# Single-residue swaps in a minibinder against a bacterial DUF427 protein

The target is a bacterial DUF427 domain-containing protein, and the sequence used here may be one domain of it. Its binding site is built from strands and loops and mixes aromatic, polar and charged side chains.

Target sequence: MPVATWNGQEIARSNDTVVVEGNHYFPADSVDPALLEDSATHSNCPWKGVASYKTLVVDGKRNVDAVWYYPEPKSAAAEIKDRYAFWKGVTVE

Starting minibinder, 87 residues: GIIVIEVKVEEATEEEFLRKYREVYKAMAEELREEAKGRPAKQKIRVRFRDKSGELVAVYNQEIVLDENGKVGPHESFGPDETFLLN

Backbone model:
Amino acid sequence: MPVATWNGQEIARSNDTVVVEGNHYFPADSVDPALLEDSATHSNCPWKGVASYKTLVVDGKRNVDAVWYYPEPKSAAAEIKDRYAFWKGVTVE
Amino acid sequence: GIIVIEVKVEEATEEEFLRKYREVYKAMAEELREEAKGRPAKQKIRVRFRDKSGELVAVYNQEIVLDENGKVGPHESFGPDETFLLN
Repeated sequence: MPVATWNGQEIARSNDTVVVEGNHYFPADSVDPALLEDSATHSNCPWKGVASYKTLVVDGKRNVDAVWYYPEPKSAAAEIKDRYAFWKGVTVE
Repeated sequence: GIIVIEVKVEEATEEEFLRKYREVYKAMAEELREEAKGRPAKQKIRVRFRDKSGELVAVYNQEIVLDENGKVGPHESFGPDETFLLN
């Protein structure tokens, strides 16, 4: 069962992840929204579309833009719509 | 620096550009990860698509970014991704 951890704390746990390009995309409801702050950061992927980001906040520590997701993915990436992926020191095992 | 990659396509369609782009991105990201040895890194790539006649038909401008653990983050454009013969 995939588990995302940051700084020793569990961020997400799910048997329902989708793996794309080596990244686990977790269901949004597997992450406590209290751990997330909105971000104005966006990036563009030619085949997935525009990524949106969230900042991860755990015990007052912030990991800026450590979470990304695709709210309006292109058709080839429909399966990961609104799912969260993690980087910037977040480990997934 | 920008690594420029020339790609020949059998058909000048968005589907074919994206298929080839995904292959190139994966290969370049693997190379960058191996060179970075688990450290942060980034590399701009410019993928230039040419049809059978050698005509430039699309260009994708993307930056590969590795985080502090060498993990590849989301795709990021550093310039416009353009298609010249499909518009």

On the target, the site includes the stretch from S43 to K48, which contains P46 and W47, and the stretch from F86 to G89, which contains W87. Target E21, Y53 and W68 also face the binder.

All structures and binding changes are computed rather than measured, and reflect how a structure prediction model rates each variant's interface. Each variant makes one swap in the baseline, meaning the best design so far, and is compared with it.

## 1. K71N

Binder K71 lies in a loop, where it hydrogen-bonds to the backbone of target F86 and rests against target W87. With K71N, the binder is expected to bind about as tightly. The asparagine keeps no steady contact with the target, which suggests that the lysine's contacts contribute little. The starting design remains the baseline.

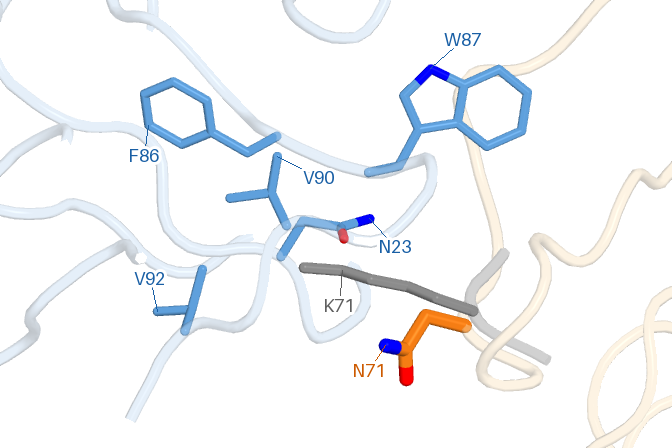
K71N near target F86 and W87, with the old side chain in gray, the new one in orange and target residues in blue. Dashes in these pictures mark polar contacts in a single prediction; the description keeps to bonds found in a majority of the models.

## 2. H75Q

Binder loop residue H75 hydrogen-bonds to target E21 and K48, lies against target E21 and C45, and forms a backbone hydrogen bond with target S43. If we introduce H75Q, the prediction is much looser binding. Glutamine preserves the hydrogen bonds and the C45 contact but no longer lies against E21, and binder K71 loses its bond to target F86. The ring's shape may therefore matter beyond its hydrogen bonding. The swap is dropped.

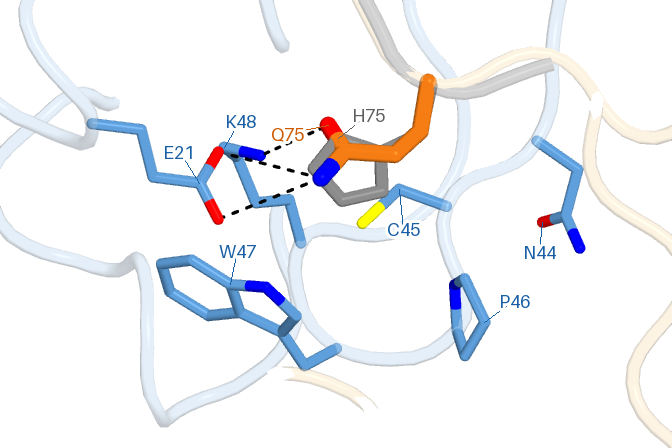
H75Q beside target E21, C45 and K48.

## 3. H75R

The same binder histidine, in contact with target E21, S43, C45 and K48, now becomes arginine. Per the model, H75R probably impairs recognition of the target severely. The binder cannot be placed reliably, so its new contacts are unknown. Arginine may be too long for this spot, and its charge could be unwelcome beside target K48. The baseline keeps H75.

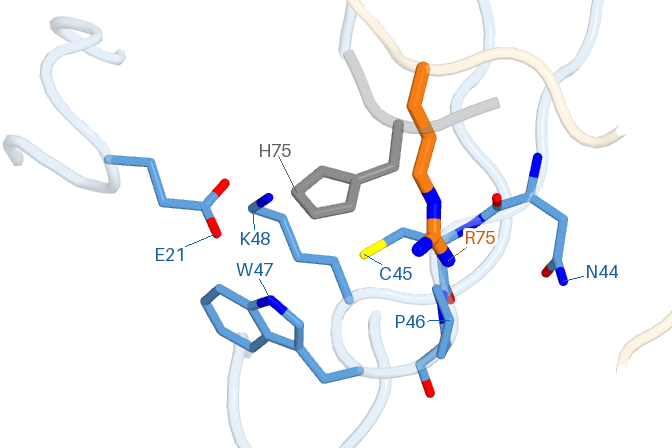
H75R laid onto the baseline's pose, near target E21, C45 and K48.

## 4. V65E

V65, on the binder's third strand, touches target W87. With V65E, the binder is expected to bind more tightly. Glutamate still touches W87, and binder D67 gains a hydrogen bond to the backbone of target G89. The glutamate's methylene groups can plausibly stand in for valine while the adjoining loop settles more favorably. V65E is carried forward into the baseline.

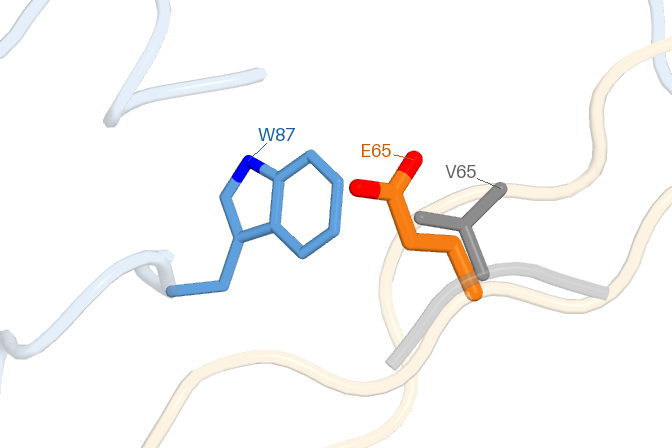
V65E next to target W87.

## 5. G73K

Binder G73 sits in a loop and only grazes target W68 and W87. Introducing G73K gives much looser predicted binding, and the model finds no dependable arrangement of the complex. A lysine may not fit beside the tryptophans, or the loop may need backbone angles that glycine adopts most easily. The glycine stays.

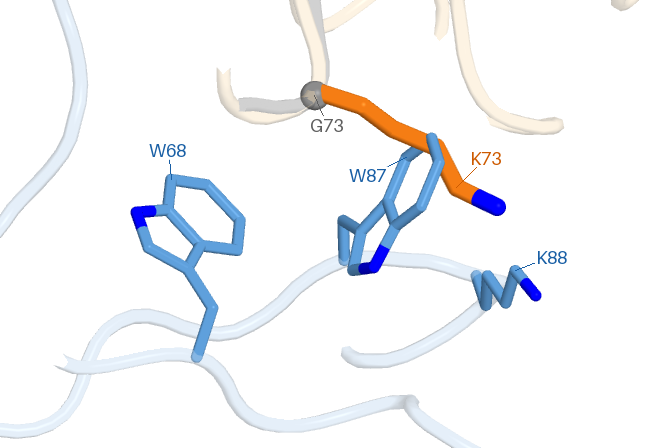
G73K superimposed on the baseline's pose, with target W68, W87 and K88.

## 6. Q62H

Q62, on the binder's third strand, rests against target P46. Per the model, Q62H probably weakens recognition by a wide margin. Histidine still meets P46, but binder S77 loses its hydrogen bond to the backbone of target N44. The rigid ring may disturb the local fit in a way that flexible glutamine does not. The baseline is unchanged.

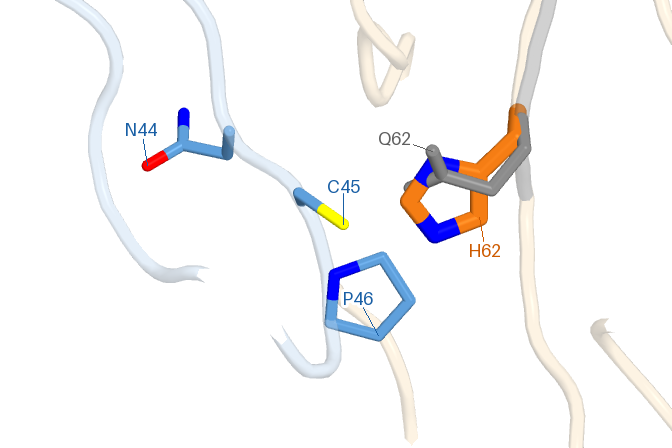
Q62H alongside target N44, C45 and P46.

## 7. Y21M

Y21, on the binder's first helix, lies against target P46 and W47. With Y21M, the binder is expected to bind far less tightly. Methionine makes no lasting target contact, and binder H75 no longer rests against target E21. Aromatic rings pair well with proline and tryptophan, and a thin, flexible side chain probably cannot supply the same surface. The tyrosine is retained.

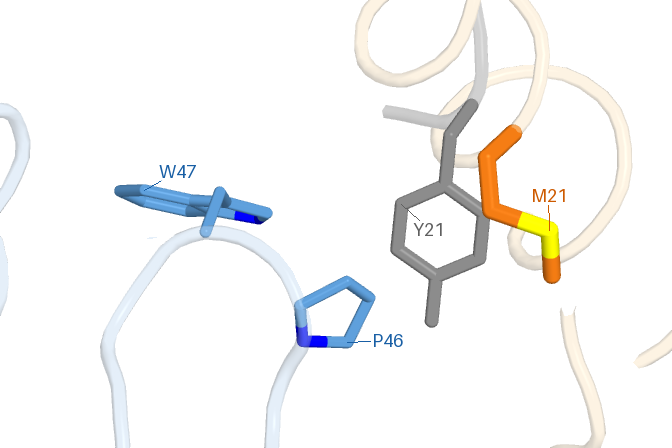
Y21M facing target P46 and W47.

## 8. E68Q

Binder loop residue E68 touches target G89. If we introduce E68Q, modelled binding holds about steady. Glutamine, similar in size but neutral, makes the same contact, so the negative charge seems to matter little here. The swap is not carried forward.

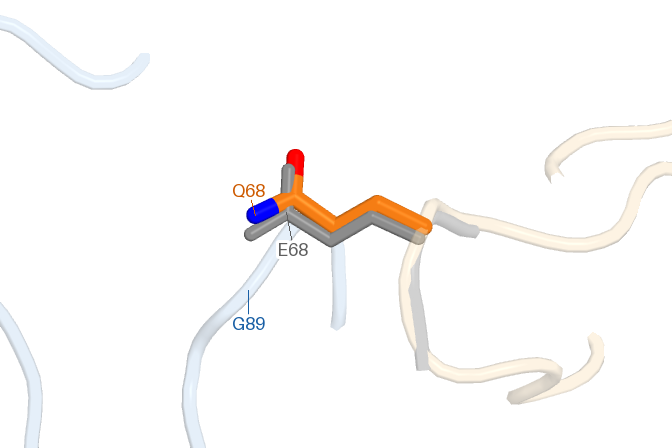
E68Q next to target G89.

## 9. P74I

Binder P74 nestles its loop against the aromatic rings of target Y53, W68 and W87. Per the model, P74I probably impairs recognition greatly, and no trustworthy binding geometry emerges. Isoleucine is also nonpolar, so the position likely depends on proline's compact ring or its restraint of the backbone. The baseline keeps the proline.

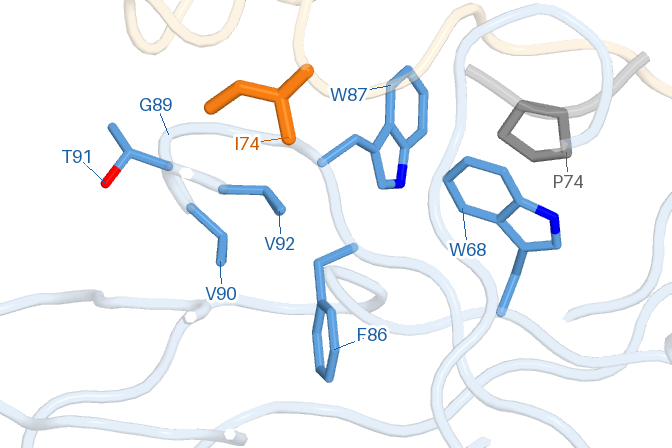
P74I laid onto the baseline's pose, near target W68, F86 and W87.

## 10. L18D

L18, on the binder's first helix, contacts target P46 and W47. With L18D, the binder is expected to bind more tightly. Aspartate gives up P46, stays against W47 and forms a salt bridge with target K74, while binder E14 gains a salt bridge to the same lysine. This charge pairing plausibly outweighs the nonpolar contact that is lost. L18D joins V65E in the baseline.

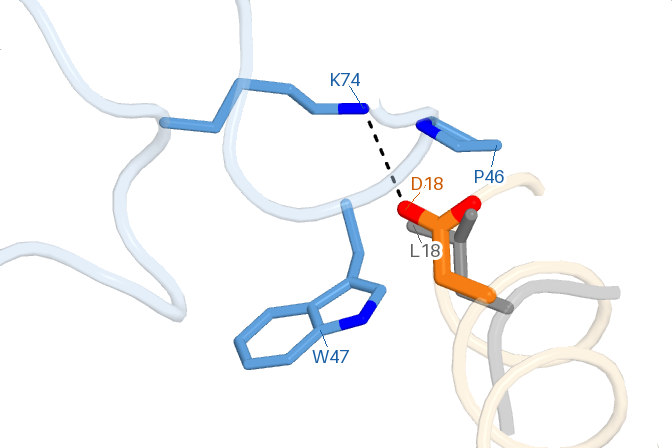
L18D with target P46, W47 and K74.

## 11. G73L

Binder G73, in glancing contact with target W68 and W87, now becomes leucine. Introducing G73L loosens predicted binding sharply, and the binder's position on the target becomes uncertain. A nonpolar side chain fares as poorly as lysine, which points to limited room or loop geometry as the cause, more than to charge. The swap is discarded.

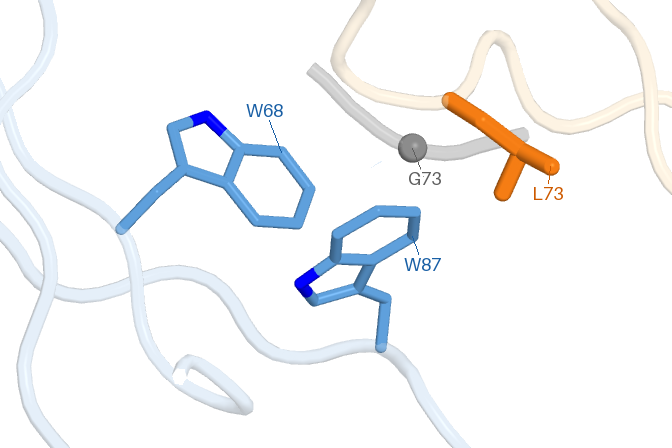
G73L beside target W68 and W87.

## 12. H75Q

H75Q is now made in the V65E+L18D baseline, where binder H75 still engages target E21, S43, C45 and K48. Per the model, the swap probably impairs recognition, though less severely than it does in the starting design. Glutamine keeps the hydrogen bonds to E21 and S43 and touches C45, but loses the bond to K48 and the snug contact with E21. Binder Y25 now touches E21, apparently without making up for the histidine. H75 stays.

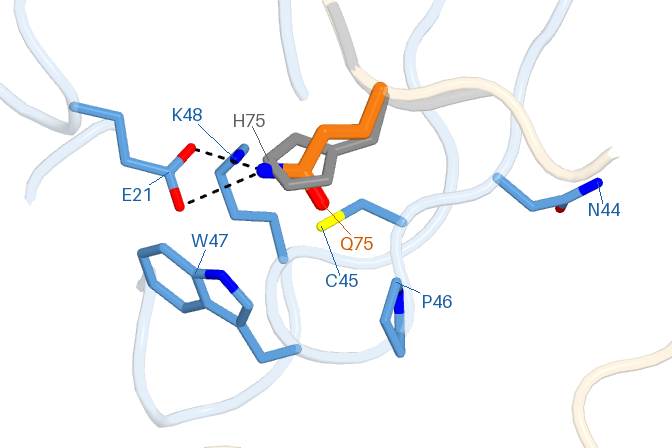
H75Q in the V65E+L18D baseline, near target E21, C45 and K48.

## 13. D67F

Binder loop residue D67 hydrogen-bonds to the backbone of target K88 and G89 and lies against K88. With D67F, the binder is expected to bind much less tightly. Phenylalanine cannot make those bonds and leans on target W87 instead. Binder E68 also loses touch with target G89, and binder K71 with target W87, suggesting that the aspartate anchors this part of the loop. The baseline is unchanged.

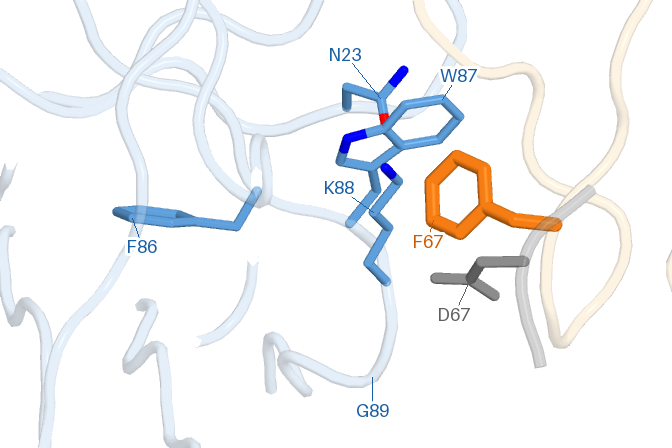
D67F near target W87, K88 and G89.

## 14. R22G

R22, on the binder's first helix, lies against target W47. If we introduce R22G, the prediction is far looser binding, with no reliable placement of the binder. Glycine removes the side chain that meets the tryptophan and also tends to destabilize helices, so either effect could be responsible. The arginine is kept.

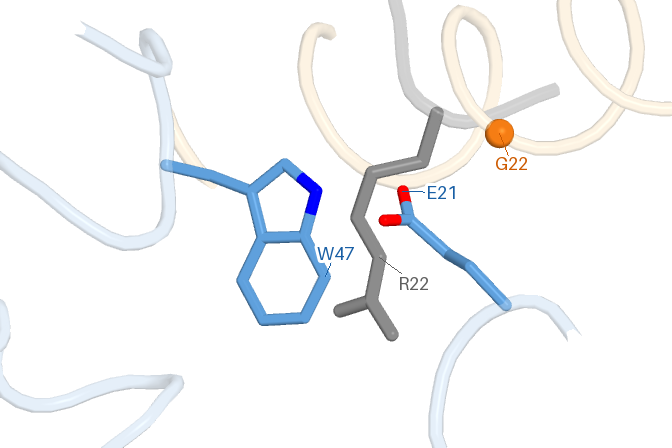
R22G with target E21 and W47.

## 15. E76R

Binder loop residue E76 touches target S43. Per the model, E76R probably enhances recognition of the target. Arginine touches the same serine and no other contact changes, so the contacts do not explain the gain. A longer-range effect of reversing the charge is possible. The baseline becomes V65E+L18D+E76R.

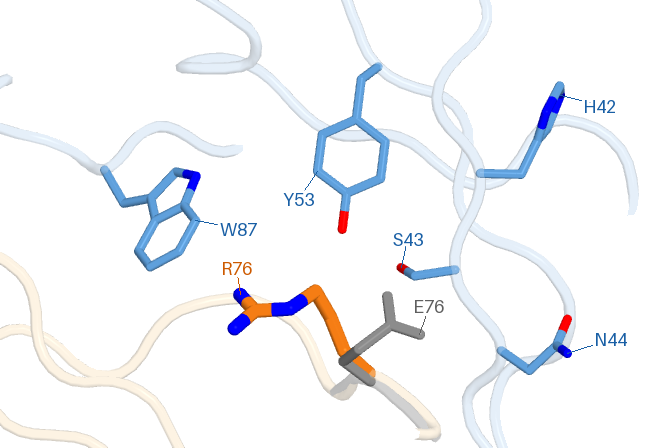
E76R beside target H42, S43 and N44.

## 16. H75S

Binder H75, still hydrogen-bonded to target E21, K48 and S43 and touching target C45, becomes serine. With H75S, the binder is expected to bind less tightly. Serine retains only the C45 contact. Elsewhere, binder Y21 loses target W47, while binder Y25 meets target E21 and binder D67 meets target W87. Serine is probably too short to reach the histidine's charged partners, and the swap is dropped.

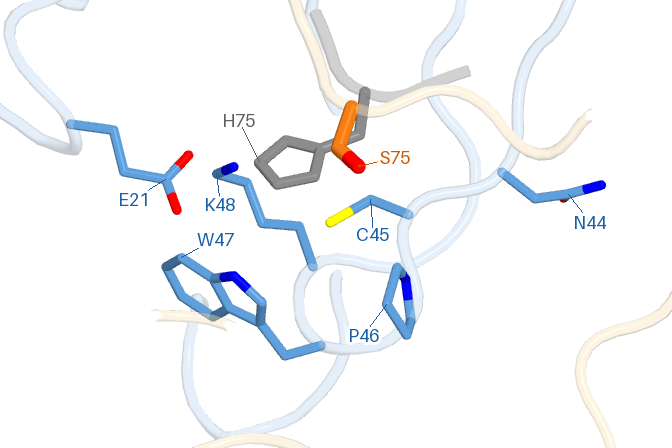
H75S near target E21, C45 and K48.

## 17. D18F

Binder D18, on the first helix, touches target W47 and forms a salt bridge with target K74. Introducing D18F leaves predicted binding about the same. The salt bridges from binder positions 14 and 18 disappear, but phenylalanine spreads across target P46, W47 and A76. Broader nonpolar contact appears to compensate for the lost charge pairing. The baseline keeps D18.

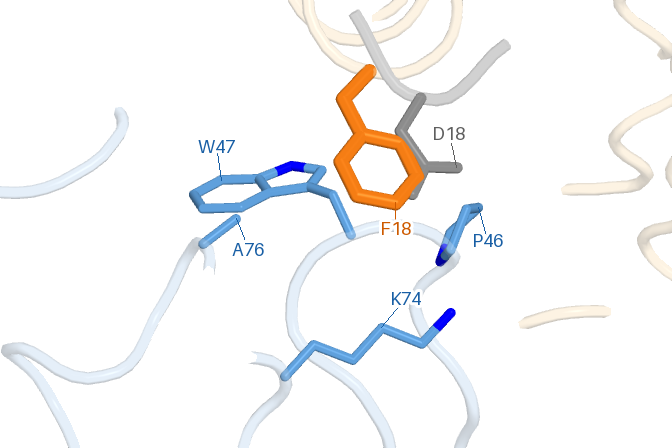
D18F among target P46, W47, K74 and A76.

## 18. P74Y

Binder P74, set against target Y53, W68 and W87, now becomes tyrosine. Per the model, P74Y probably impairs recognition severely, and the complex cannot be modelled with confidence. Together with P74I, this suggests that a larger side chain, aromatic or aliphatic, does not reproduce proline's fit or the loop shape it imposes. The swap is not adopted.

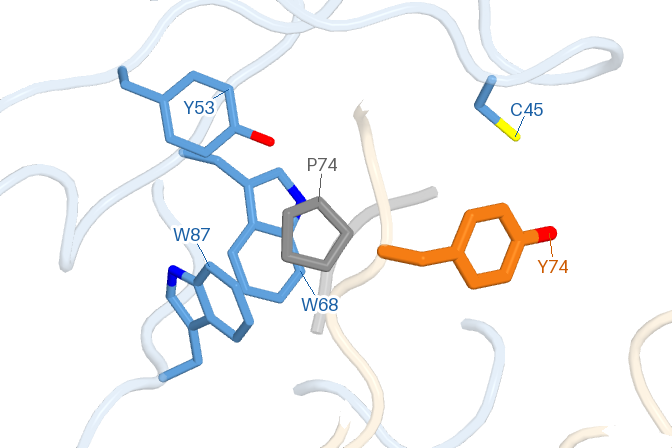
P74Y beside target Y53, W68 and W87.

## 19. D18H

Binder D18, against target W47 and paired with target K74, becomes histidine. With D18H, the binder is expected to bind about as tightly. Histidine touches target P46 and W47 and hydrogen-bonds to the P46 backbone, while the salt bridges to K74, including that of binder E14, are lost. As with phenylalanine, one set of contacts seems to substitute for another. The baseline stands.

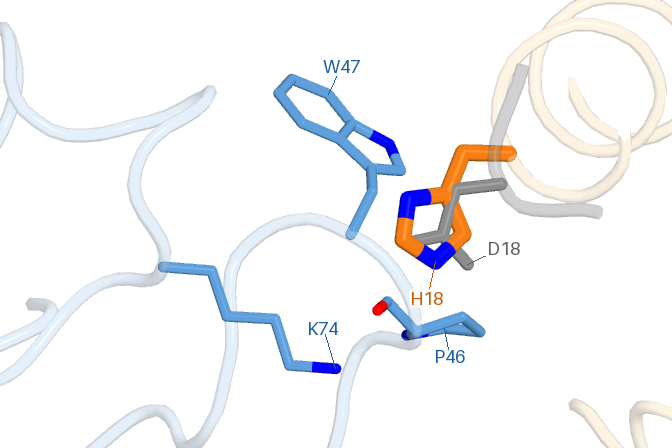
D18H with target P46, W47 and K74.

## The resulting design

The best design overall is V65E+L18D+E76R. It is predicted to bind far better than the starting design, and its interface is modelled with confidence.

Final sequence: GIIVIEVKVEEATEEEFDRKYREVYKAMAEELREEAKGRPAKQKIRVRFRDKSGELVAVYNQEIELDENGKVGPHRSFGPDETFLLN

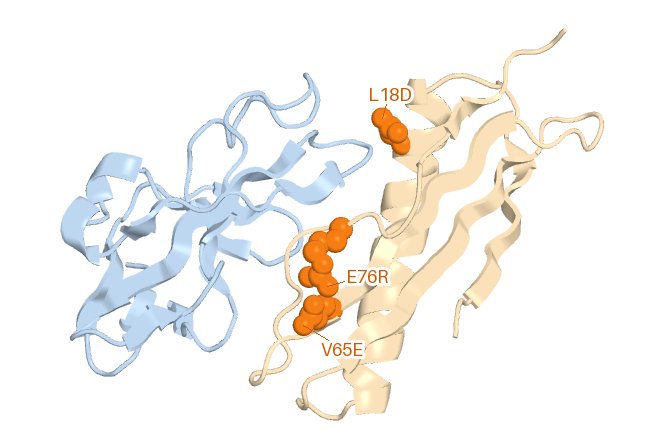
The final complex, with the target in pale blue, the binder in pale orange and the side chains changed by V65E+L18D+E76R as orange spheres.

## What this target wants from a binder

The predictions favor broad coverage of target P46 and W47. Binder Y21 supplies an aromatic ring and R22 a long side chain, and methionine at 21 or glycine at 22 is very costly. Binder Y60, which is not varied, and Q62 also meet P46, with glutamine strongly preferred to histidine at 62. At binder position 18, aspartate outperforms leucine and joins binder E14 in pairing with target K74, although phenylalanine and histidine do about as well through other contacts.

In the binder's loop, the predictions favor glycine at 73 and proline at 74 against the target's aromatic cluster, and larger side chains are best avoided at both. Position 75 calls for histidine, which combines ring contact with hydrogen bonds to target E21 and K48. Glutamine, arginine and serine all fall short there. At binder position 67, an aspartate that bonds to the backbone of target K88 and G89 is much preferred to phenylalanine.

Elsewhere on the binder, the predictions favor glutamate over valine at 65, beside target W87, and arginine over glutamate at 76, beside target S43, though the reasons are less certain. Binder positions 68 and 71 accept the neutral polar swaps tried with little predicted change.